Designing a minibinder against a CheX-like protein

A glutamate sits on a helix of the target, a chemotaxis phosphatase CheX-like protein from Pseudonocardiaceae, placing a negative charge among the methionine, leucine and isoleucine side chains of the binding site. A 93-residue helical minibinder meets this surface mainly through its first and second helices. All structures here are computed, and every effect on binding is an estimate that no experiment has checked.

Target sequence: MTEALPVPKQVRDVLSDLFNKDVTVNIADVPSADDVSAVAVYTRDPGMTLHGVIGFDLQLAANAAAAMGLVPPGGAEACVEDGELSGLLTDILKEVCNILTVLFTRDGGPHVKFNALYTPAAAITGDIRPHLAALGNRLDLKVDIAGGYKGGMLSVVATP

Starting binder: SPYEVWEEALKFLRENVDVDLLYLYWKFFRKSVQAYMENKNDPEEADKKVKEIEEEVVKEILEKGNESEEKAREILKEAKKFAKEFFRELLKQ

Structure prediction before any mutation:
């Protein structure tokens, strides 16, 4: 049992609440490093210690941001075709990531904060990639969003 | 624009609630906007549905955190103002 990780139902419910759309999640394999296009970094006190990361493929990053911000699905499609998020969808995704801090918190646990979002894939620094690739303490999900939006891959990875 | 109201609403909530509760206050904002949109021709029904959402979310907030009911309702009152404003901006489009 990993106390720092959410269960799939929690991820589903938080995302559904954020988007006000039905969301389904399914356990998936660890994604290829090439498929991760955005990484949110979470820290805890003291010293802004790395607590965990949340990784998104491009399709989920764009569609989650669009659903959160009431941008039509076509806006997400355009970002996927371009190969990177627009400035607007990047800003909205940062707000999604801030709210997703709840996935790392529990009574009696450390105070966790959203630190930064790294996107596009080339911006993901070498000190973060090993945490995204870490095995063992992770939850990898295929996420589907209703309402004409497309889903994608979500990874929640906590440090030991 | 609707996005400007959206951004202002989220900034208000970030500044006034613990991050662990933020998603519940945001849930209220989003569900309220939906209720206004679904009942745009029936303001009394919209208000009734928003009140129902408020009671549900208050219960969830009190169960999860150590927020007082009075403070939660005060914040939700402001979130409701943002939801009405967002709804009005959506209608202009």
């Amino acid at each position: 049992m990993t106390e720092a990780l959410p269960v799939p139902k929690q991820v589903r419910d938080v995302l559904s609440d954020l988007f006000n759309k039905d969301v389904t999640v399914n356990i998936a394999d660890v994604p290829s490093a090439d498929d991760v296009s955005a990484v949110a970094v979470y820290t805890r006190d003291p010293g802004m210690t790395l607590h965990g990361v949340i990784g998104f493929d491009l399709q989920l990053a764009a569609n989650a941001a669009a659903a959160m911000g009431l941008v039509p699905p076509g806006g997400a499609e355009a970002c996927v075709e371009d190969g990177e998020l627009s400035g607007l969808l990047t800003d909205i995704l940062k707000e999604v990531c801030n709210i997703l801090t709840v996935l790392f918190t529990r009574d009696g646990g450390p105070h966790v904060k959203f630190n930064a979002l790294y996107t596009p894939a080339a911006a993901i620094t070498g000190d973060i990639r090993p945490h995204l690739a870490a095995l063992g303490n992770r939850l990898d999900l295929k996420v589907d969003i209703a309402g004409g939006y497309k889903g994608g891959m979500l990874s929640v990875v906590a440090t030991p | 624009s609707p996005y400007e109201v959206w951004e202002e609403a989220l900034k208000f909530l970030r500044e006034n609630v613990d991050v662990d509760l933020l998603y519940l206050y945001w849930k209220f904002f989003r569900k309220s906007v939906q209720a206004y949109m679904e009942n745009k021709n029936d303001p009394e029904e919209a208000d009734k549905k928003v009140k129902e959402i408020e009671e549900e979310v208050v219960k969830e907030i009190l169960e999860k955190g150590n927020e007082s009911e009075e403070k939660a309702r005060e914040i939700l009152k402001e979130a409701k103002k943002f939801a009405k404003e967002f709804f009005r901006e959506l209608l202009k489009q």

Each step edits the best design so far and is compared with it.

1. Q: Tyr23, on binder helix 2, rests against the target's Val14 and Val102. What does Tyr23Ser do? A: It is predicted to destabilize the complex, and tyrosine stays. The variant has no reliable modelled pose, so its contacts are unknown. Serine is probably too short to cover the two nonpolar valines.

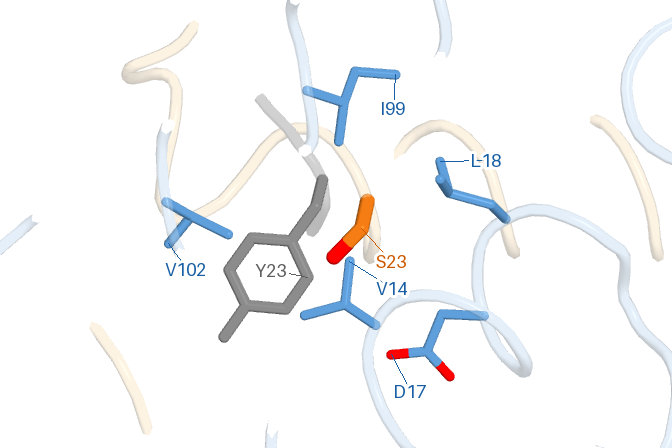
Tyr23Ser near target Val14 and Val102, with the old side chain in gray, the new one in orange and target residues in blue. In every panel, a dashed line is a polar contact in that particular model; the text follows the consensus of the predictions, so the two can differ.

2. Q: Arg30, on binder helix 2, hydrogen-bonds to the target backbone at Leu18, Phe19, Ala67 and Met68, and also touches Asn20 and Leu70 there. How does Arg30Tyr fare? A: Predicted affinity is lower, and the edit is dropped. The binder cannot be placed with confidence. A rigid ring may be a poor fit where a flexible polar side chain reached backbone groups.

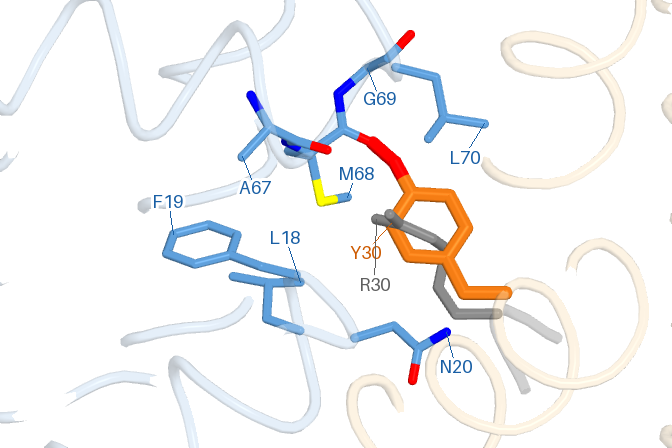
Arg30Tyr beside target Leu18 to Asn20 and Ala67 to Leu70.

3. Q: Tyr23Phe removes the hydroxyl from the binder ring that lies against target Val14 and Val102. What follows? A: The edit is predicted to destabilize the complex greatly and is discarded. No dependable pose emerges. The hydroxyl appears to matter, although tyrosine's contacts with the valines do not explain why.

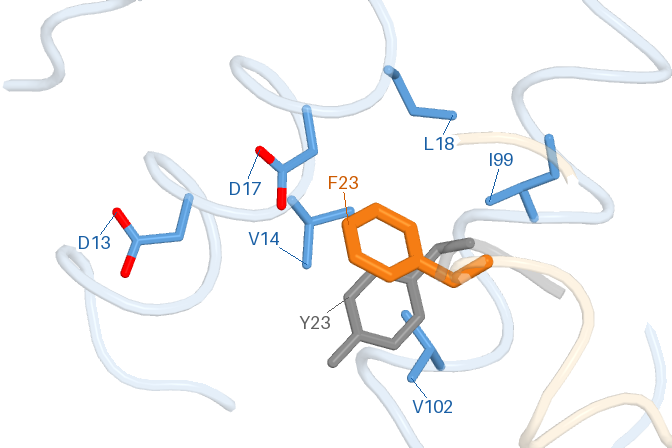
Tyr23Phe with target Asp13, Val14, Asp17 and Val102 among its neighbours.

4. Q: Arg14, on binder helix 1, forms a salt bridge with target Glu95. What is the effect of Arg14His? A: The variant has lower predicted affinity, so arginine remains. Its position on the target is uncertain. Histidine is shorter and mostly uncharged at neutral pH, so it probably cannot replace the salt bridge.

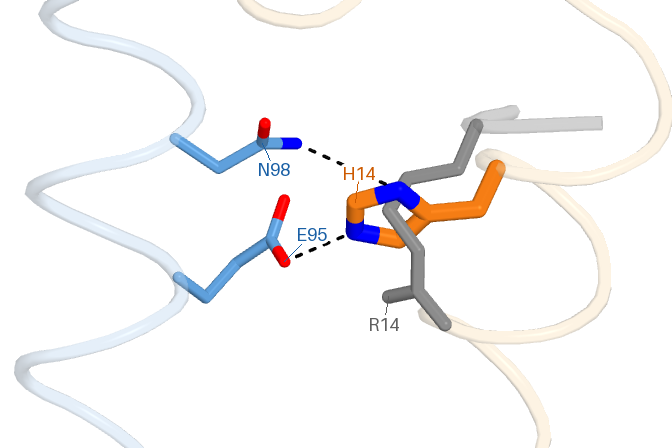
Arg14His near target Glu95 and Asn98.

5. Q: Leu10, also on binder helix 1, lies against target Glu95. What happens with Leu10Ser? A: This edit is predicted to stabilize the complex and is carried forward. Ser10 hydrogen-bonds to Glu95, and binder Arg14 and Trp26 now press against that glutamate too. Binder Tyr3 loses contact with target Ile92, as does binder Arg30 with target Asn20. A small hydrogen-bond donor likely suits the carboxylate better than a hydrocarbon does.

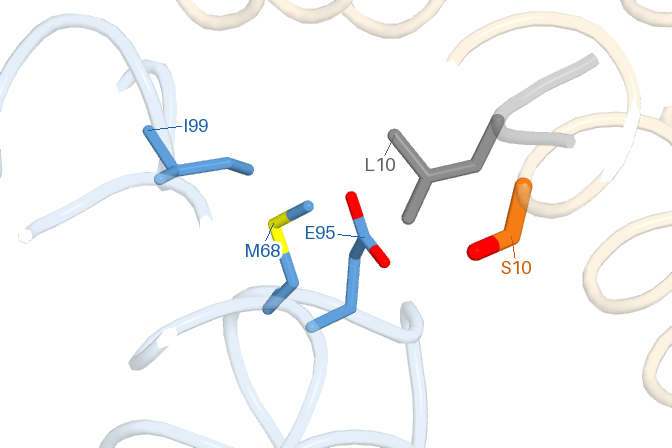
Leu10Ser with target Met68, Glu95 and Ile99.

6. Q: Leu90, on binder helix 4, only grazes target Leu70. How does Leu90Thr compare? A: Predicted affinity is about the same, and leucine is retained. Threonine makes no consistent contact with the target, which suggests that there was little to lose at this edge of the interface.

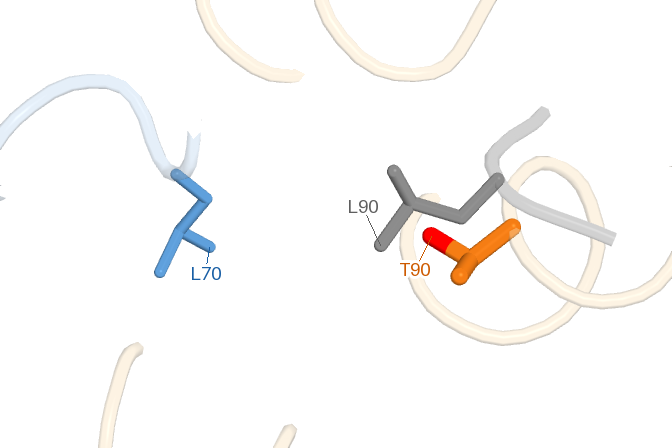
Leu90Thr and target Leu70.

7. Q: Trp26, on binder helix 2, nestles against target Leu18, Met68, Glu95 and Ile99. What comes of Trp26Leu? A: Predicted affinity is far lower, so tryptophan stays. There is no trustworthy pose from which to read new contacts. Leucine is also hydrophobic, but it probably cannot span the patch that the broad indole ring covers.

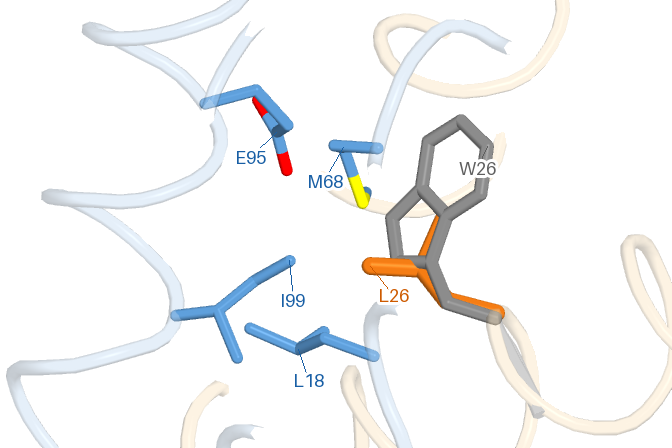
Trp26Leu, with the variant laid onto the earlier design's pose, among target Leu18, Met68, Glu95 and Ile99.

8. Q: Glu7, on binder helix 1, sits close to target Asp91, which is also negatively charged. What does Glu7Phe do? A: It is predicted to stabilize the complex greatly and joins Leu10Ser in the best design so far. Phe7 lies across target Leu88, Asp91 and Ile92, and binder Arg30 regains its contact with target Asn20. The gain plausibly comes from both relieving charge repulsion and covering nonpolar surface, though this edit cannot separate the two.

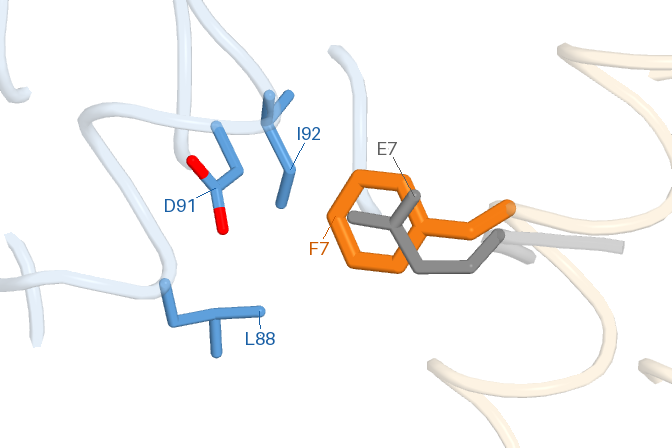
Glu7Phe beside target Leu88, Asp91 and Ile92.

9. Q: Binder Arg30 now hydrogen-bonds to the target backbone at Leu18, Phe19 and Ala67 and touches target Asn20 and Leu70. What is the result of Arg30Ser? A: Predicted affinity is essentially unchanged, and the edit is not adopted. Serine keeps the backbone bond to Leu18. Binder Trp26, Lys31 and Val33 gain contacts with target Leu18, Asn20 and Leu70, respectively, while binder Trp6 loses its bond to the backbone of target Met68. The gains may offset the losses, or arginine's extra bonds may be worth little.

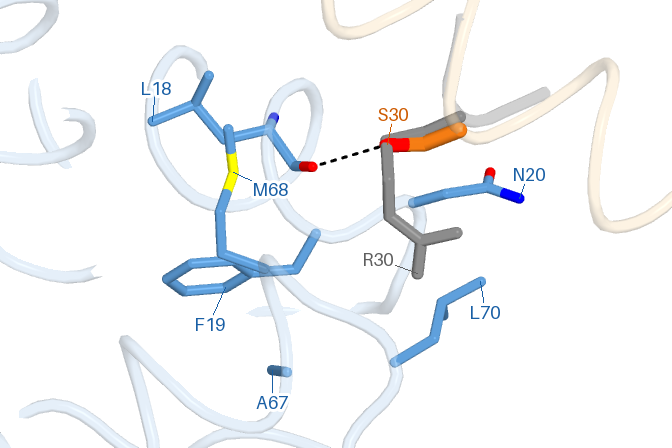
Arg30Ser near target Leu18, Phe19, Asn20, Ala67 and Leu70.

10. Q: Binder Ser10 touches and hydrogen-bonds to target Glu95. How does the complex respond to Ser10Glu? A: A large destabilization is predicted, and serine is kept. The new carboxylate lies against that of Glu95, and binder Arg14 loses its salt bridge there. Binder Trp26 gains a hydrogen bond to Glu95, but binder Trp6 loses its bond to target Met68. Repulsion between the acids and the broken salt bridge are the likely causes.

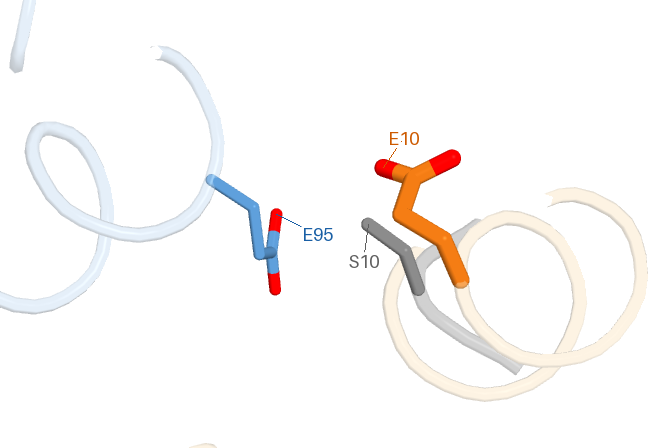
Ser10Glu next to target Glu95.

11. Q: Phe86, on binder helix 4, leans on target Leu70. What does Phe86Leu change? A: It leaves predicted affinity about level, and phenylalanine remains. Leucine only brushes Leu70. Binder Trp26 gains contact with target Leu18, while binder Arg14 fits less closely against target Glu95. As in step 6, helix 4's contact with Leu70 seems to contribute little.

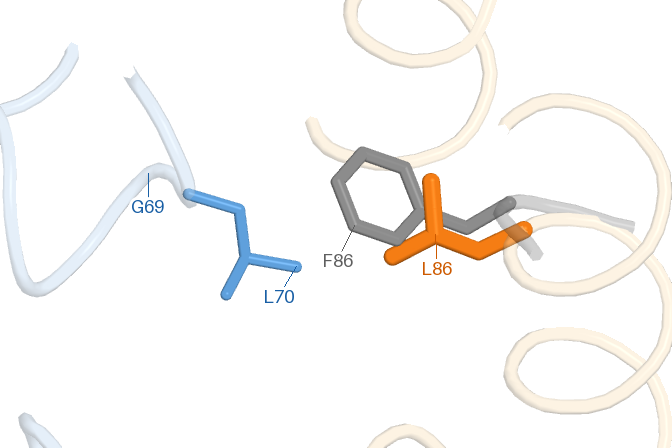
Phe86Leu beside target Gly69 and Leu70.

12. Q: Ser10Arg puts a positive charge in place of the binder hydroxyl that bonds to target Glu95. What is the outcome? A: Predicted affinity is lower, so the edit is set aside. Arginine touches Glu95 but forms neither a hydrogen bond nor a salt bridge with it. Binder Trp26 and Arg30 gain hydrogen bonds, yet binder Asp20 loses its bond to target Thr105, and binder Val19 parts from target Thr101. The long side chain may shift the interface, suggesting that size matters here as well as charge.

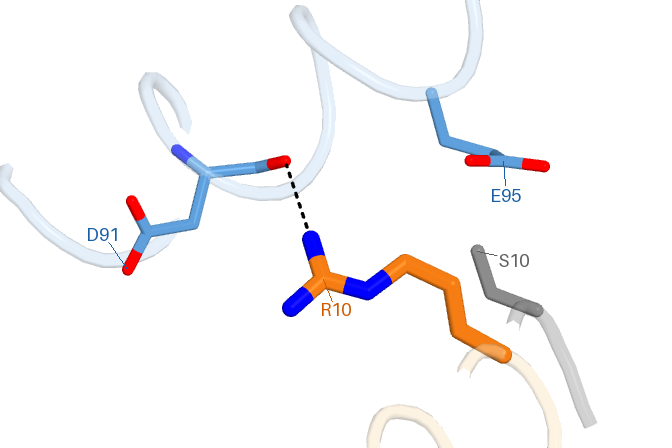
Ser10Arg with target Asp91 and Glu95.

13. Q: Binder Arg30 still reaches the target backbone at Leu18, Phe19 and Ala67. How does Arg30Gln fare? A: Predicted affinity is higher, and the edit enters the best design so far. Gln30 hydrogen-bonds to the backbone of target Leu18 and Met68 and rests against Leu18, which binder Trp26 now touches too. Binder Lys31 loses a hydrogen bond to target Asn20. A neutral, medium-length amide may bridge these two stretches of backbone more comfortably than arginine, whereas serine reaches only one and tyrosine may be too bulky.

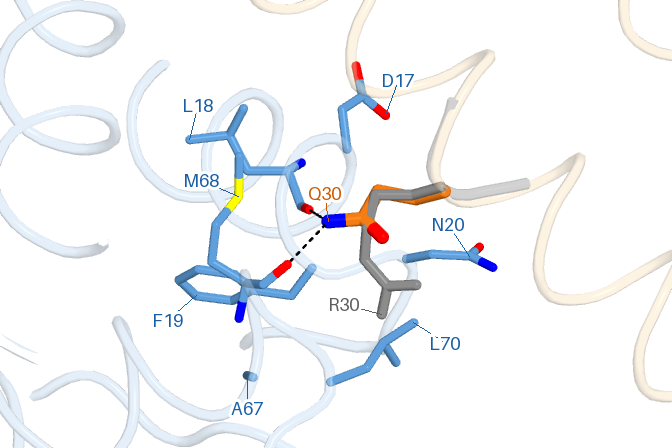
Arg30Gln among target Leu18, Phe19, Asn20, Ala67 and Met68.

14. Q: Trp6, on binder helix 1, hydrogen-bonds to the backbone of target Met68 and contacts target Met68, Gly69, Ile92 and Glu95. What happens with Trp6Met? A: The edit is predicted to destabilize the complex sharply and is not kept. Methionine touches only Gly69 and Ile92, and several contacts shift elsewhere. It lacks both the indole's hydrogen-bond donor and its flat surface, which probably accounts for the loss.

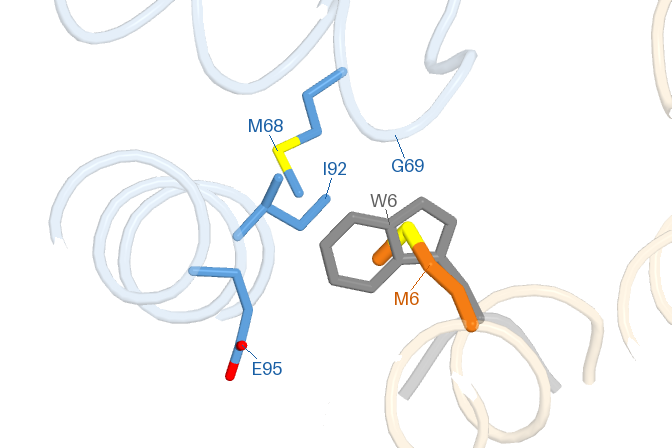
Trp6Met with target Met68, Gly69, Ile92 and Glu95.

15. Q: Binder Tyr23 continues to cover target Val14 and Val102. What does Tyr23Glu do? A: Predicted affinity is much lower, and tyrosine stays. Glutamate leaves the valines and lies against the negatively charged target Asp17. Binder Asp20 loses its hold on target Thr105, as does binder Val19 on target Asn98. Charge repulsion likely adds to the cost of uncovering the nonpolar patch.

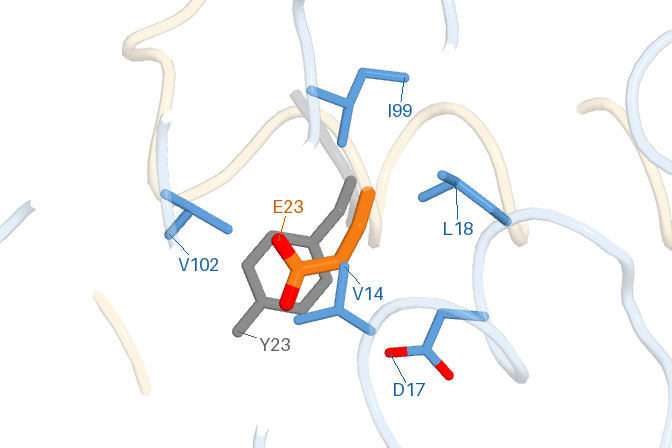
Tyr23Glu near target Val14, Asp17 and Val102.

The best design overall comes from step 13 and carries Glu7Phe/Leu10Ser/Arg30Gln. Its predicted affinity is far higher than that of the starting binder, and its interface is modelled with confidence.

Final binder: SPYEVWFEASKFLRENVDVDLLYLYWKFFQKSVQAYMENKNDPEEADKKVKEIEEEVVKEILEKGNESEEKAREILKEAKKFAKEFFRELLKQ

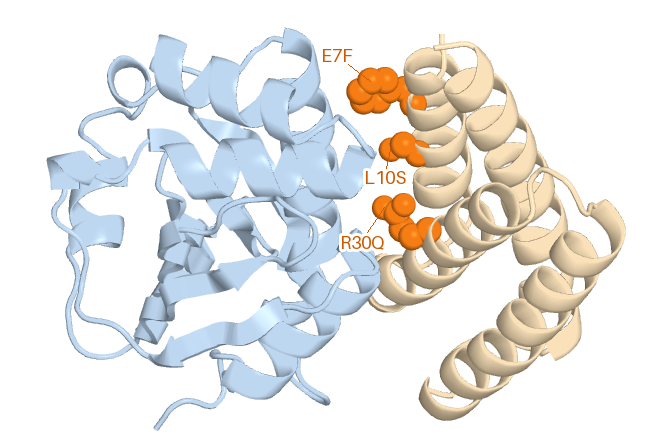
The whole final complex, with the target in pale blue, the binder in pale orange and the side chains of Glu7Phe/Leu10Ser/Arg30Gln as orange spheres.

For this target, the predictions favor aromatic side chains over its nonpolar patches. On binder helix 1, Trp6 meets target Met68 and Ile92, while Phe7 covers target Leu88 and Ile92. On helix 2, Tyr23 covers target Val14 and Val102, and Trp26 spans target Leu18, Met68 and Ile99. Around target Glu95 they favor a small hydrogen-bond donor, serine, at binder position 10, with arginine at 14 for the salt bridge. At binder position 30 they favor glutamine, which bonds to the backbone of target Leu18 and Met68. Binder positions 86 and 90 appear tolerant of the edits tried.

The predictions argue against acidic side chains at binder positions 7, 10 and 23, which face target Asp91, Glu95 and Asp17, respectively. They also disfavor shrinking either interface tryptophan, removing the hydroxyl of binder Tyr23, or placing a long side chain at position 10, histidine at 14 or tyrosine at 30.